Scientist: The target is bacterial 2-amino-4-hydroxy-6-hydroxymethyldihydropteridine pyrophosphokinase, and the surface our 63-residue minibinder covers is a helix, the neighbouring strand and nearby loops.

Target: MEKVFIGVGSNLKNRVMNILKAIKMIEKKINIEKISSFIETEPEEGVKGDKFLNGVISGKTSLSPENLLAFLKEIEVKIGRPIDHPKGDARVIDLDILFYGKKIIKKKNLEIPHPKFRKRIFVLKPFSEIEPDFKDPLTGKKISIIYRELKNENPGENRRC

Starting binder: MNEEYRREVEELIEQLEKKLKSPGFSKTQQSLFRMVRDFFRSNPRDPEDLKIMISVLRRMLRQ

Colleague: The binder's second and third helices lie across that patch. Every structure and binding effect here is computed, not measured. Each variant carries binder mutations and is compared with the parent, the best design so far.

Scientist: Binder L32 touches target I35, M35 touches target V16 and F38, and F39 touches target N14, V16 and M17. Does L32->Q + M35->G + F39->Y weaken or strengthen predicted binding?

Colleague: Weakens it greatly, by prediction. No reliable pose emerges. Glutamine and glycine probably strip away nonpolar contact, and glycine can loosen a helix.

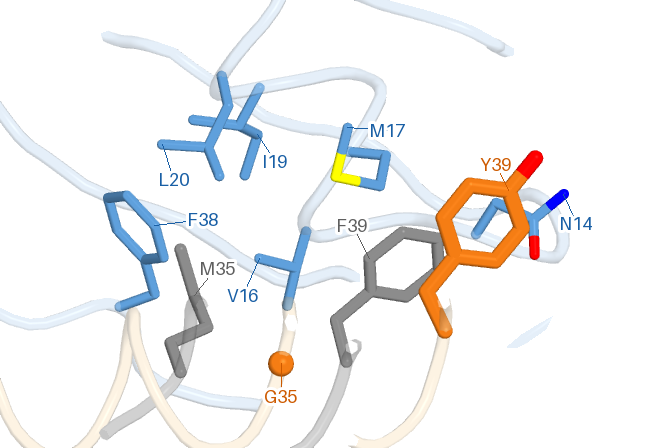
F39->Y and M35->G near target V16, M17 and F38, with old side chains gray, new ones orange and target residues blue. The close-ups each come from a single predicted structure, whose polar contacts are dashed; the text follows the consensus of the predictions, so the two can differ.

Scientist: Binder T28 meets target S36 and E129, and I52 meets target M17, L20 and K21. R59 salt-bridges target E27 and hydrogen-bonds to target I32's backbone. How does T28->Y + I52->D + R59->F affect recognition?

Colleague: Predicted recognition suffers badly, and the binder's placement is uncertain. Putting aspartate's charge against target M17 and L20 may be costly.

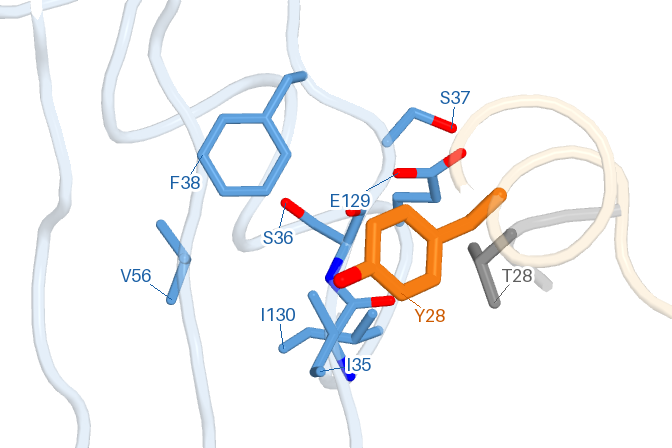
T28->Y laid onto the parent's pose, near target S36 and E129.

Scientist: Binder K27 only grazes target S37, while M35 and F39 share target V16. Any computed binding penalty from K27->R + M35->F + F39->L?

Colleague: Yes, a large predicted penalty, with no dependable pose. A rigid ring may fit poorly where methionine could bend.

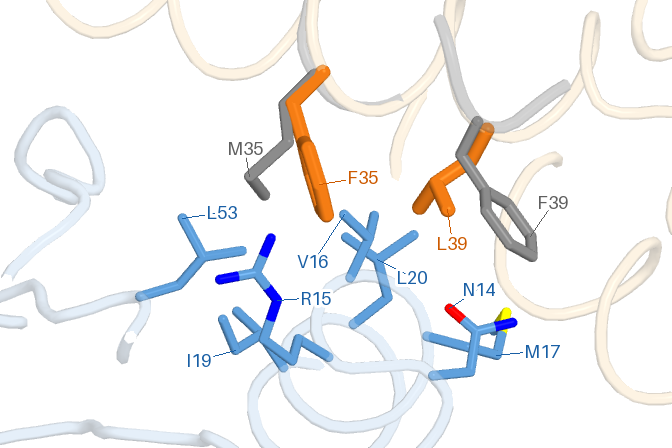
M35->F and F39->L laid onto the parent's pose, near target V16 and M17.

Scientist: Binder I52 lies on the target helix, and R59 reaches target E27 and I32. Would I52->T + R59->W be expected to raise or lower binding?

Colleague: Raise it, the prediction says, so this becomes the parent. T52 keeps the old contacts and adds target K24. W59 retains the backbone hydrogen bond and covers target I32, K34 and I35, plausibly burying more surface. Binder R62 takes over the E27 salt bridge, binder T28 hydrogen-bonds to target E129, and binder V56 reaches target I23. Neither mutation can be credited alone.

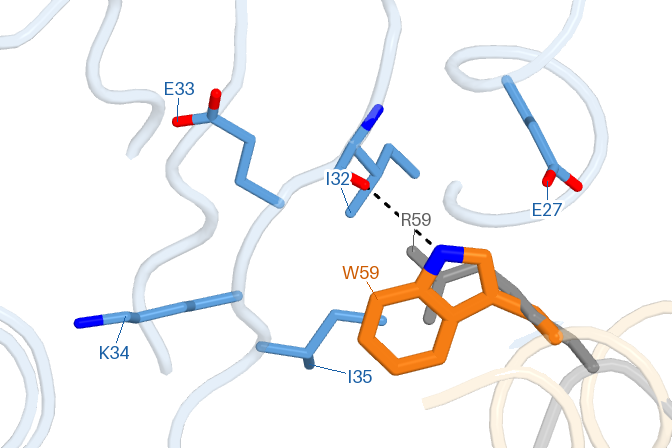
R59->W beside target E27, I32, K34 and I35.

Scientist: Binder F39 now touches target V16 and M17, and W59 lies along the target strand. Does F39->M + W59->F weaken or strengthen modelled binding?

Colleague: Neither; predicted binding is about steady, and the parent stays. M39 keeps both contacts. F59 loses the hydrogen bond but rests against target E27, I32 and I35, suggesting that ring packing does much of the work.

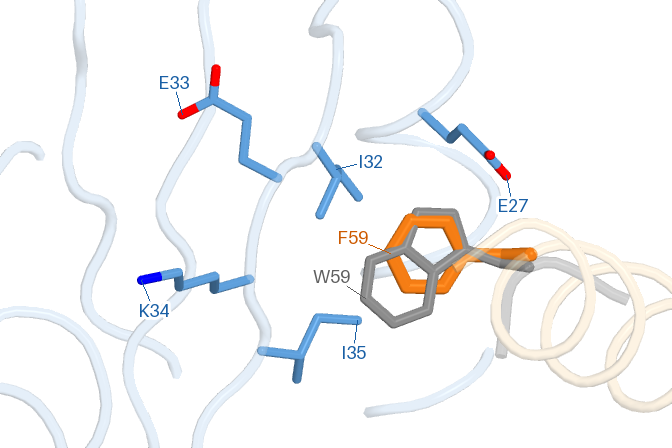
W59->F beside target E27, I32 and I35.

Scientist: Binder S31 hydrogen-bonds to target S37, and F39 sits on target V16 and M17. What does S31->W + F39->Y do to recognition?

Colleague: It suffers greatly in the model. W31 contacts target S37 and F38 without that bond, and Y39 trades target V16 for a hydrogen bond to target N14. Binder M35 loses target F38, so tryptophan's bulk may disturb the neighbouring packing.

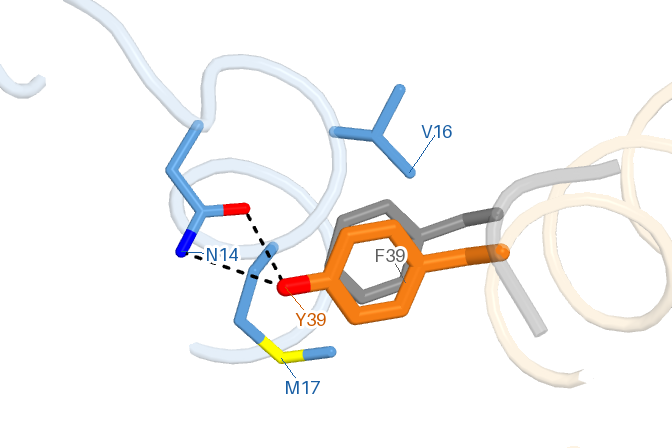
F39->Y beside target N14, V16 and M17.

Scientist: Binder S31 bonds to target S37, L32 touches target I35 and F38, and W59 covers the strand. Any penalty from S31->A + L32->S + W59->E?

Colleague: Yes, a heavy one is predicted, and the pose changes. A31 touches target I35, S32 just brushes target L20, and E59 finds no lasting partner. Removing both nonpolar contacts with target I35 probably unseats the binder.

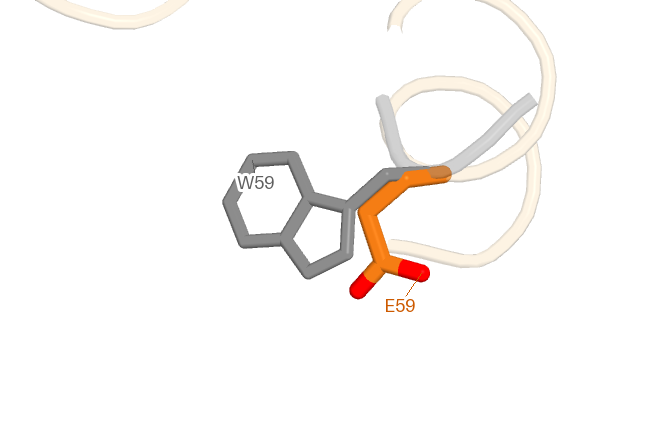
W59->E with the parent superimposed on the variant, and no target residue near enough to draw.

Scientist: Binder T28, S31 and W59 hydrogen-bond to target E129, S37 and I32, respectively. Would T28->Y + S31->Q + W59->Y be predicted to raise or lower binding?

Colleague: Lower it sharply, most likely. The prediction settles on no trustworthy pose. Larger side chains at binder 28 and 31 may crowd the target loop.

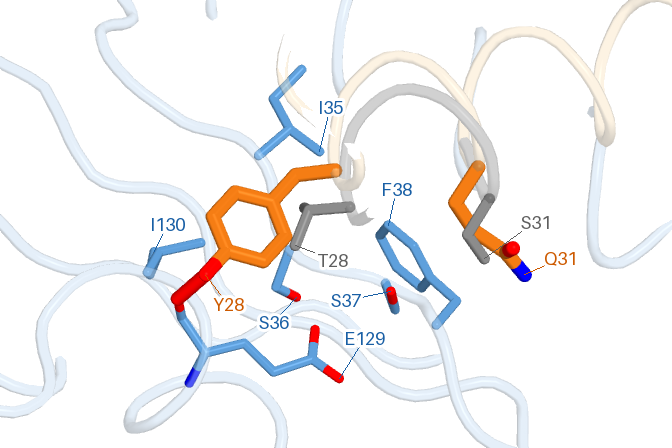
T28->Y and S31->Q near target S36, S37 and E129.

Scientist: Binder W59 bonds to target I32, and R62 pairs with target E27. Does W59->Y + R62->I weaken or strengthen computed binding?

Colleague: Predicted binding weakens greatly. Y59 touches target I32 and I35 without the hydrogen bond, and I62 makes no stable contact. Since phenylalanine was tolerated at 59 in this parent, the lost salt bridge is the likelier cause.

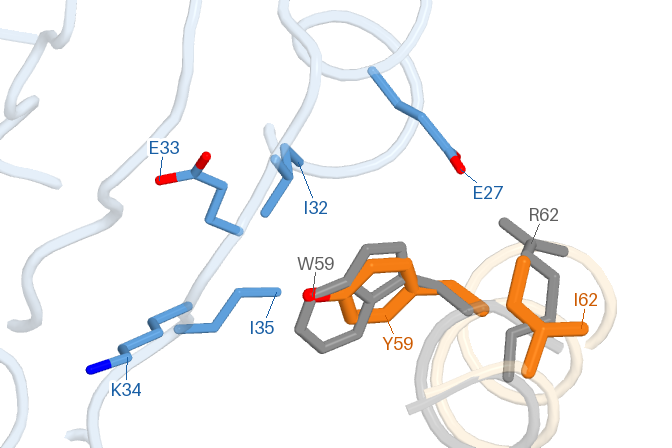
W59->Y and R62->I near target E27, I32 and I35.

Scientist: Binder V36 touches target L20, S55 touches target K24, and R62 pairs with target E27. How does recognition respond to V36->S + S55->V + R62->E?

Colleague: It is predicted to suffer severely. V55 keeps its contact, but S36 hardly reaches L20, E62 has no partner, and binder W59 loses its hydrogen bond. Target E27 may repel the new glutamate.

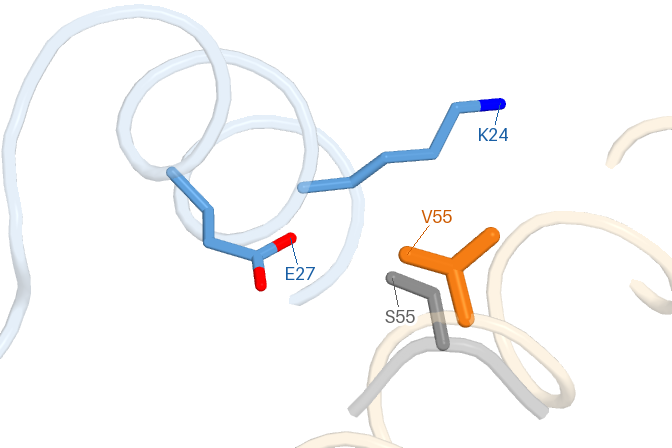
S55->V beside target K24 and E27.

Scientist: Binder D49 touches target M17 and salt-bridges target K21, while V56 touches target L20 and I23. Any penalty from D49->N + V56->T?

Colleague: Yes, a large computed penalty, with a different pose. N49 loses its contacts, and T56 ends up by target M17, hydrogen-bonding to target N14. A hydroxyl probably suits valine's nonpolar site poorly, though the lost charge could matter too.

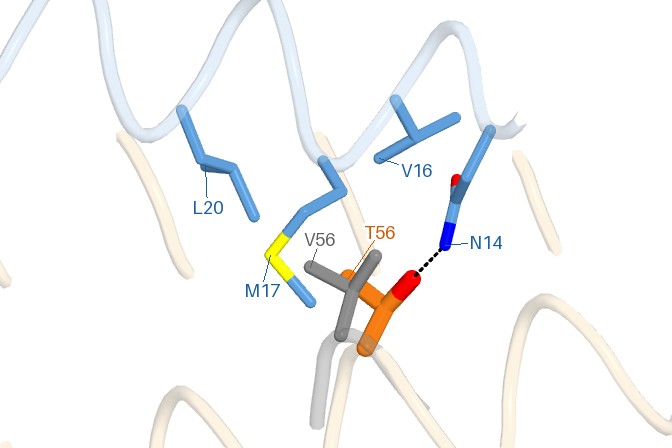
V56->T near target N14, M17 and L20, with the parent superimposed on the variant.

Scientist: Binder M35 contacts target V16 and F38, S55 target K24, and R62 target E27. Would M35->L + S55->T + R62->L be expected to raise or lower binding?

Colleague: Lower it considerably, the prediction says. L35 and T55 keep their partners, but L62 has none, and binder W59 again loses its hydrogen bond. Every replacement of R62 has accompanied a large drop, which implicates the salt bridge without isolating it.

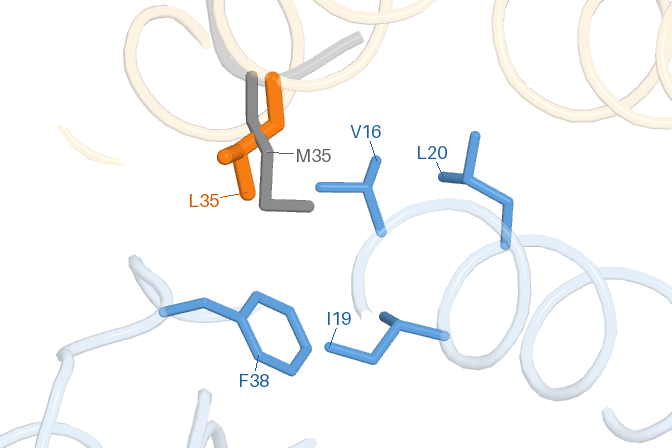
M35->L beside target V16 and F38.

Scientist: Binder R37 has no regular target contact, F39 touches target V16 and M17, and D49 meets target M17 and K21. Does R37->K + F39->Y + D49->E weaken or strengthen predicted binding?

Colleague: Strengthens it, by prediction, making this the parent. K37 stays clear of the target, Y39 keeps both contacts, and E49 keeps only M17. The salt bridge to target K21 and binder T28's hydrogen bond both disappear, so the contacts don't explain the gain. It does suggest that Y39 alone wasn't behind the earlier losses.

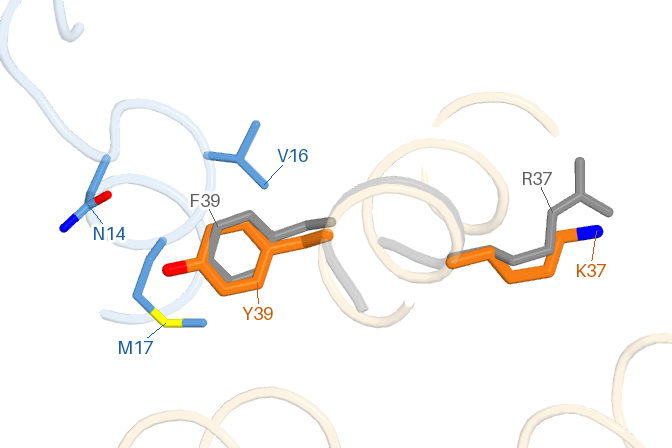
F39->Y and R37->K, with target N14, V16 and M17.

Scientist: Binder T28 touches target S36 and E129, while S22 and R41 have no consistent target partners. How does S22->K + T28->P + R41->Y affect recognition?

Colleague: It looks essentially the same in the model, so the parent stands. K22 and Y41 remain unengaged, and P28 keeps both contacts while adding target I130. Proline is compact and often tolerated near a helix's start, which may be why it fits.

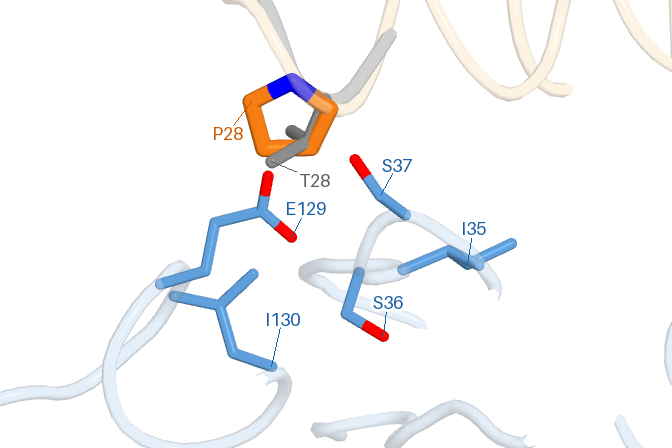
T28->P beside target S36, E129 and I130.

Scientist: With binder T28 still by target S36 and E129, and S55 against target K24, is there any penalty from T28->P + S55->A?

Colleague: None predicted, and no real bonus, so neither is kept. P28 again adds target I130, and A55 still touches K24. Neither hydroxyl seems essential.

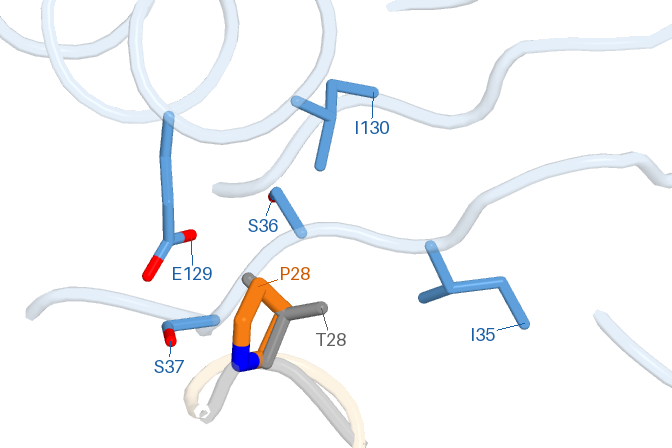
T28->P beside target S36, E129 and I130.

Scientist: Binder L32 touches target I35, Y39 touches target V16 and M17, and E49 touches target M17. Would L32->I + Y39->M + E49->W be predicted to raise or lower binding?

Colleague: Lower it greatly in the model, with no convincing pose. Methionine at 39 was tolerated earlier, so isoleucine's branching near the backbone or tryptophan's bulk is more suspect.

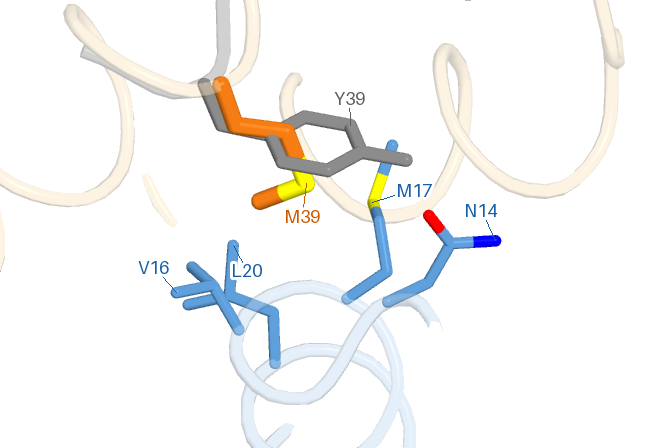
Y39->M near target V16 and M17.

Scientist: Which design comes out best overall?

Colleague: The one carrying R37->K + F39->Y + D49->E + I52->T + R59->W. Its predicted binding is far better than the starting binder's, and its interface is modelled with confidence.

Final binder: MNEEYRREVEELIEQLEKKLKSPGFSKTQQSLFRMVKDYFRSNPRDPEELKTMISVLRWMLRQ

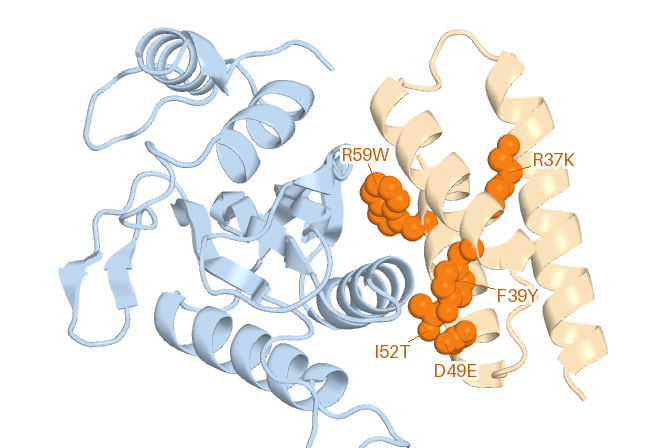
The final complex, with the target pale blue, the binder pale orange and side chains that differ from the start as orange spheres.

Scientist: So what does this target want from a binder?

Colleague: The predictions favor nonpolar cover for target V16, M17, L20, I23, I35 and F38, supplied by binder L32, M35, V36 and V56, with tyrosine, phenylalanine or methionine at 39. They favor tryptophan, or perhaps phenylalanine, at binder 59 against the target strand, and arginine at 62 facing target E27.

Around that core, they favor compact binder residues: threonine or proline at 28, serine at 31 for target S37, threonine at 52, and serine or alanine at 55. An acid at 49 fits beside target M17, even without its salt bridge.

They argue against bulk at binder 28, 31 or 49, polar replacements at 32, 36 or 56, and losing R62. Because the mutations always came in groups, each of these preferences is an inference.